Student: How does a minibinder grip a surface that mixes an exposed strand edge, greasy patches and polar loops? The target is an acyl-CoA thioesterase from Actinomycetes.

Target: MPVDVHVPDDAFRMPLTVRYYEADQQKVVFHGWYLNYFDEAFMAYLDSIGYGYDRAHADGVDFMVVHSEIDWHASLRWPGAAQIAVSPVHIGTTSMTVDFAAVRDGEVVCSARNIYVTIDLAEQTRISVPGTLREAVGSAGPFRRPRAGR

Starting binder: SSWRRLMRAMKKIEEGIEEMKKEDLDAILIIVKDGDTITIQLIEKDHPKVYWHNPIFDIDDDDKEFIIPLEEIKEEVKKAKKYKIIEVEVDDD

Backbone model:
């Protein structure tokens, strides 16, 4: 399903500098590295709102990705830089939907939507999203929206 | 673990591109079932998209509305002039 992608100027962004080993012999970043970039950006976002992984783990909370939708629109290259934008879209009782975009010079080169389930760190069982996290989370709206009518 | 299965699915993007070239396709949709995990690759004119789902935990009903249904993905690929849909089930090792 095609989506329209737009990243507001005020969305949280993590700076990214592409490392040599993240690219192939044509200096194109391997598709799989974007998953790592989005993981890092999610952790950075949580830090920015006061609920980083150190705090979550101290509370016995962890996050597990159970659904992912990823579109590669264009390539990143080494050497190069980008910003990884992050926006929570929805918080359920035990899950969170989060949009991501890799932006290079104002162009969205990759976009994704992850759904995380909050789990007990020790038991690996599903738990409610902590109230402190729910209260801290903000949104810049969805980056990925279904295109109307084709 | 779950992430590793997604990474393996990502390696198949190159295989999908080669299949498109071999058969002169405008789009290809590859659905891989590996246990309970479903990975869907849609490739249109060298632009890959991946949809991945591991139902190890239920997602709240409200969040399910943010998931693109497989049937909508299938309908989208059928809009191409020449397309192929491949469904694969991986044997347990």
């Amino acid at each position: 399903m095609p989506v329209d992608v737009h990243v507001p100027d005020d969305a949280f962004r993590m700076p990214l500098t592409v490392r040599y080993y993240e690219a192939d012999q044509q200096k194109v970043v391997f598709h799989g590295w974007y998953l790592n970039y989005f993981d890092e950006a999610f952790m950075a976002y949580l830090d920015s709102i006061g609920y980083g992984y150190d705090r979550a783990h101290a509370d016995g909370v962890d996050f597990m990705v159970v659904h992912s939708e990823i579109d590669w629109h264009a390539s990143l290259r080494w050497p190069g830089a980008a910003q990884i934008a992050v926006s929570p879209v929805h918080i359920g009782t035990t899950s969170m939907t989060v949009d991501f975009a890799a932006v290079r010079d104002g162009e969205v080169v990759c976009s994704a939507r992850n759904i995380y389930v909050t789990i007990d760190l020790a038991e690996q069982t599903r738990i409610s999203v902590p109230g402190t996290l729910r209260e801290a989370v903000g949104s810049a709206g969805p980056f990925r929206r279904p295109r109307a009518g084709r | 673990s779950s992430w590793r299965r997604l990474m393996r699915a990502m390696k198949k993007i190159e295989e999908g591109i080669e299949e498109m070239k071999k058969e002169d396709l405008d789009a290809i949709l590859i659905i891989v079932k590996d246990g309970d995990t479903i990975t869907i690759q849609l490739i249109e004119k060298d632009h890959p998209k991946v949809y991945w789902h591991n139902p190890i935990f239920d997602i709240d009903d409200d969040d399910k509305e943010f998931i693109i249904p497989l049937e909508e993905i299938k309908e989208e690929v059928k809009k191409a002039k020449k397309y192929k849909i491949i469904e694969v089930e991986v044997d347990d090792d």

Tutor: It pairs backbones with that edge and lays helices and loops alongside. Structures and outcomes here are all predictions; none of these binders has been made or assayed.

Student: What do the loop mutations F57S and D60S do?

Tutor: They are predicted to be tolerated, and the start remains the current lead. Binder Phe57 loses a patch including target Met64 and Val117, and Asp60 loses hydrogen bonds to target Thr93, Thr94 and Ser95. Neither serine keeps a lasting contact, so the tie is unexplained.

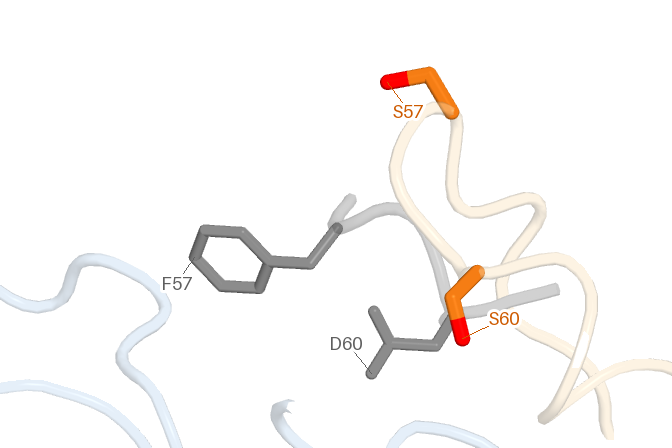
F57S and D60S, old binder overlaid on the new pose, with old side chains gray, new ones orange and no target residue (otherwise blue) near enough to draw. Each close-up shows one of several predicted models, with close polar atoms joined by dashes; the text counts only contacts that most of the models share.

Student: And I17V with I68D?

Tutor: The pair comes out behind in the prediction. Binder position 17, in the first helix, stays uninvolved. Loop residue Ile68 rests against target Met1 and Glu69; aspartate gains a salt bridge to target Arg147 but puts negative charge beside Glu69, plausibly a net cost.

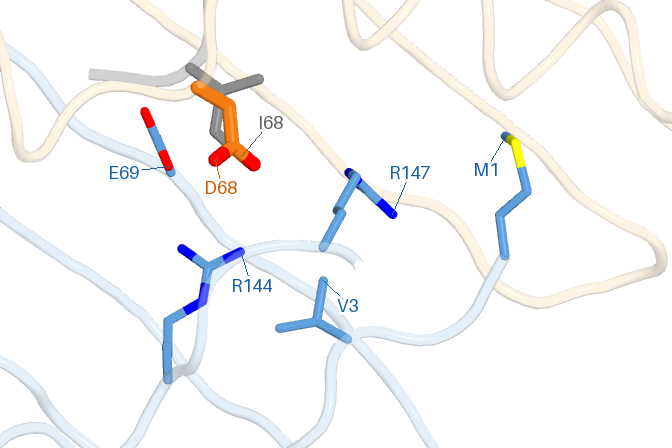
I68D with target Met1, Glu69 and Arg147.

Student: What about I17K and D24N?

Tutor: They are predicted to be advantageous and enter the current lead. Binder Lys17 only grazes target His31, and loop position 24 stays off the interface. Binder His47 and Phe66 gain hydrogen bonds to the target, but neither mutation can be credited alone.

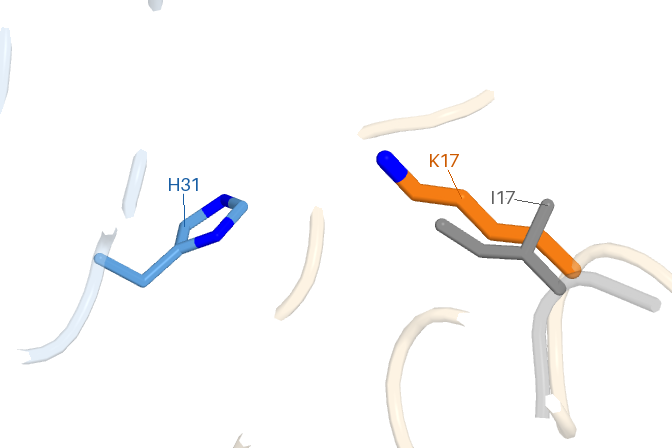
I17K with target His31.

Student: Next, P48F and D62E?

Tutor: That design is inferior by the score. In the binder's pairing strand, Phe48 keeps proline's contacts with target His31 and Trp72. In its second helix, the longer Glu62 abandons target His90 for Thr93, which binder Asp60 loses, so the two acids may compete.

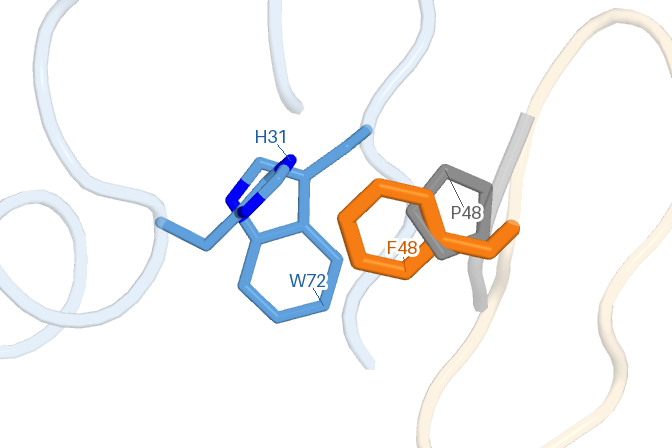
P48F with target His31 and Trp72.

Student: How does Q41M fare?

Tutor: It comes out ahead in the prediction and is kept. Neither side chain, in the binder's second strand, engages the target, although binder Trp3 now reaches target Ser68. Methionine may improve internal packing; direct contacts offer no explanation.

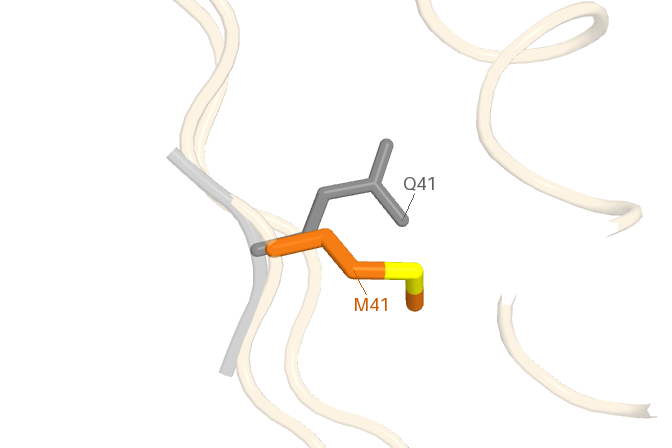
Q41M, with no target residue near enough to draw.

Student: And Y51F with N54L, in the pairing strand?

Tutor: They are predicted to be severely damaging. Without its hydroxyl, binder position 51 loses a hydrogen bond to target Met1, while Leu54 retains asparagine's backbone bond to target Val66. Either polar side chain might matter; this round cannot separate them.

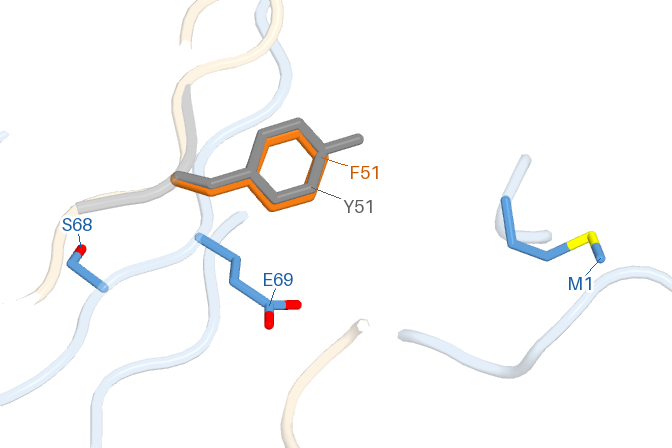
Y51F with target Met1, Ser68 and Glu69.

Student: What follows from D26E and P48I?

Tutor: The result is superior by the score and becomes the current lead. Binder loop position 26 stays out of contact. Ile48 touches target His31 and Trp72 as proline does, and neighbouring His47 gains a hydrogen bond to target Asp71. Isoleucine's preference for strands may help, though its effect is not isolated.

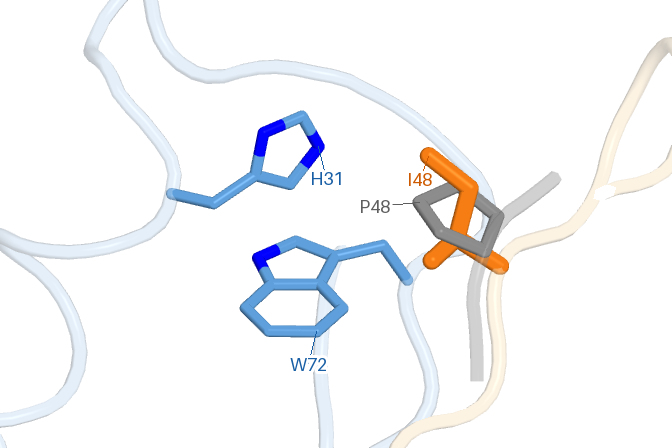
P48I with target His31 and Trp72.

Student: What about E14R, in the first helix?

Tutor: It comes out level in the prediction and is not adopted. Binder Glu14 merely brushes target His31 and arginine finds no lasting partner, so charge here seems unimportant.

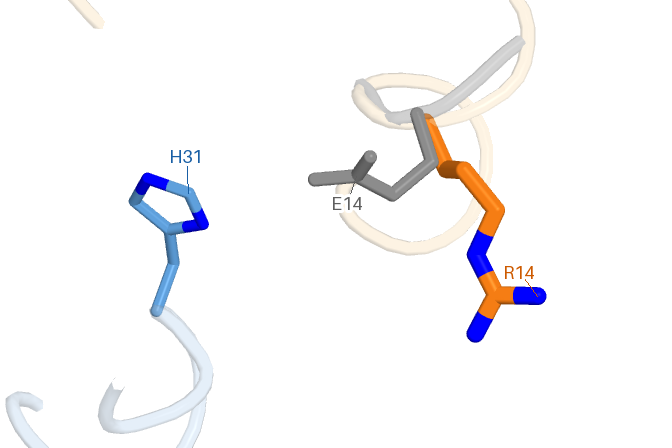
E14R with target His31.

Student: And Y51N with I59W?

Tutor: They are predicted to be damaging. Binder Asn51 loses tyrosine's contact with target His67. In the loop, Trp59 reaches that histidine while keeping isoleucine's hold on target Val66 and Ile115. Binder His53 no longer rests against target His67, perhaps through crowding.

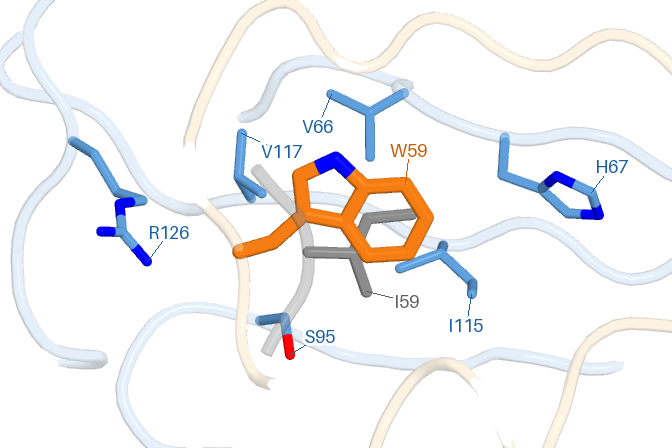
I59W with target Val66, His67 and Ile115.

Student: How about I48Y and I59D?

Tutor: They come out far behind in the prediction. Binder Tyr48 preserves its position's contacts, but Asp59 leaves target Val66 and Ile115 and only skims Arg126. A carboxylate probably suits that greasy patch poorly, though tyrosine may contribute.

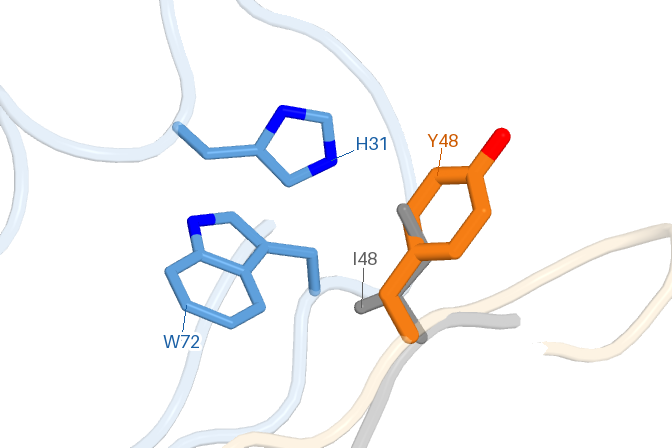
I48Y with target His31 and Trp72.

Student: Then L6K with I68P?

Tutor: That pair is far inferior by the score. In the binder's first helix, Lys6 still meets target Leu35, bringing charge to a hydrophobic contact. Pro68 lacks an amide hydrogen and loses the backbone bond to target Glu69, along with most of isoleucine's packing. Both could hurt.

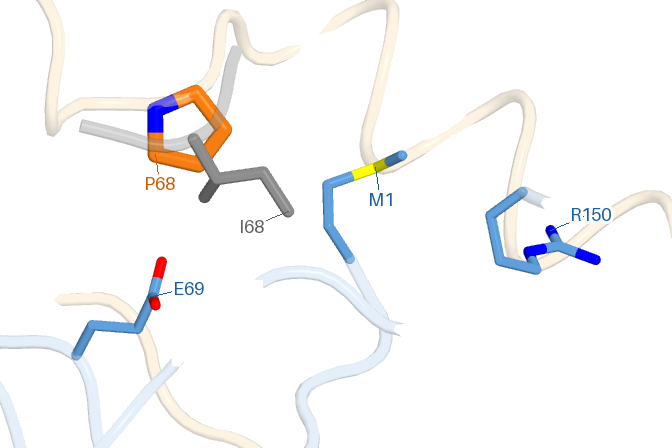
I68P with target Met1, Glu69 and Arg150.

Student: What does D62P do?

Tutor: It is predicted to be damaging. Binder Asp62 hydrogen-bonds to target His90, which proline scarcely reaches. As with glutamate earlier, losing that partner is a plausible cause.

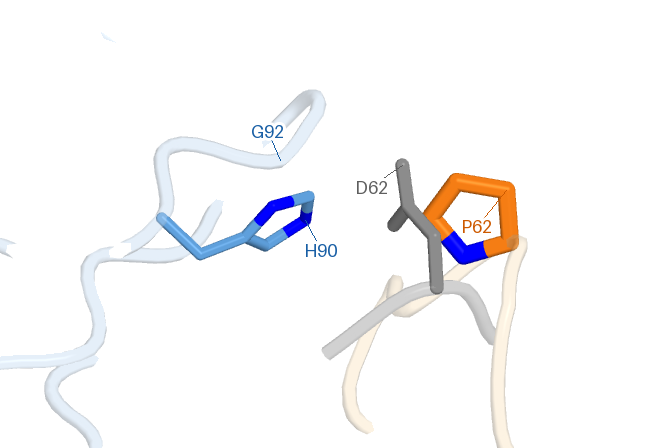
D62P with target His90 and Gly92.

Student: And W3V with M10L, in the first helix?

Tutor: They are predicted to be tolerated, but are not carried forward. Binder Val3 loses tryptophan's hydrogen bond to target Asp39 and most of its packing, while position 10 shifts from target His31 and Trp72 to Leu35. New contacts from binder Met7 and Lys11 may compensate.

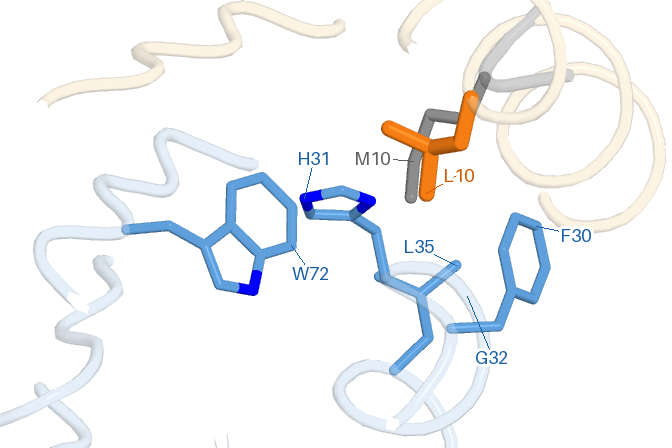
M10L with target His31, Leu35 and Trp72.

Student: What about I13T with F57S?

Tutor: They come out far behind in the prediction. Binder Thr13, in the first helix, loses isoleucine's contact with target His31, and Ser57 again vacates the target's Met64 patch. The earlier tie involving F57S casts suspicion on I13T, but the background and accompanying mutation differ.

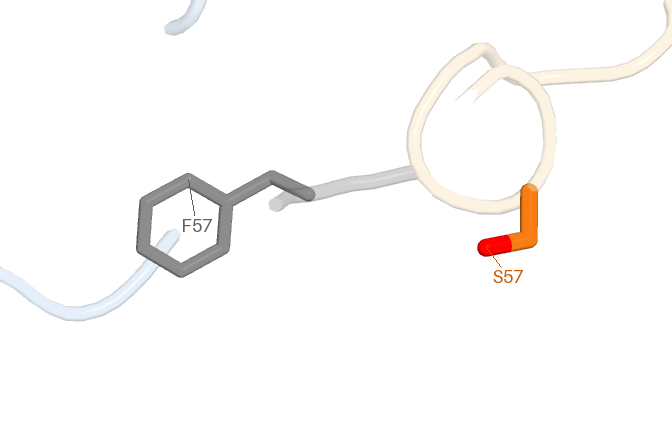
F57S, old binder overlaid on the new pose, with no target residue near enough to draw.

Student: And H53I, in the pairing strand?

Tutor: It is predicted to be severely damaging. Binder His53 lies against target His67 and hydrogen-bonds to it; isoleucine's side chain cannot form that bond and hardly makes contact. Binder Trp3 also loses target Leu35 and Asp39, suggesting a wider shift.

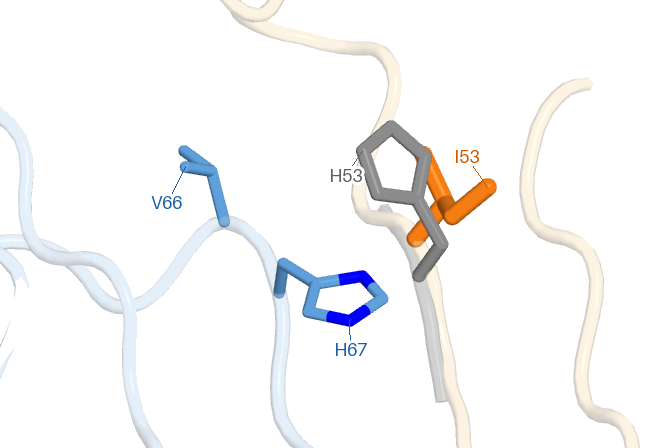
H53I with target Val66 and His67.

Student: Which design is best overall?

Tutor: The one carrying I17K, D24N, D26E, Q41M and P48I. It is far superior to the start by the score, with a confidently predicted interface.

Final binder: SSWRRLMRAMKKIEEGKEEMKKENLEAILIIVKDGDTITIMLIEKDHIKVYWHNPIFDIDDDDKEFIIPLEEIKEEVKKAKKYKIIEVEVDDD

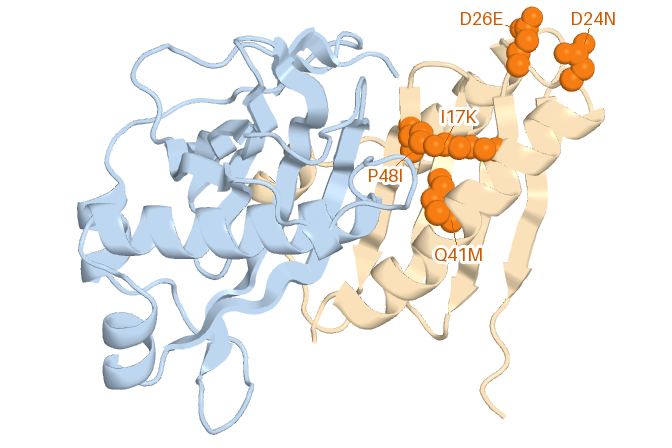
The final complex, target pale blue and binder pale orange, with side chains that differ from the start as orange spheres.

Student: So what does this target want?

Tutor: The predictions favor a binder strand, positions 48 to 54, paired with the target edge from Val66 to Trp72. Single mutations support two hydrogen-bonding side chains: binder His53 facing target His67, and Asp62 facing target His90.

Paired mutations suggest, less firmly, keeping binder positions 6, 13, 48, 59 and 68 aliphatic, along with Tyr51 and Asn54. Away from the interface, binder Met41 is favored. Binder Trp3, Phe57 and Asp60 make extensive contacts, yet each is replaceable in one pairing.

The predictions lean against acids at binder positions 59 and 68, lysine at 6, and proline where it removes a hydrogen bond, at 62 or 68.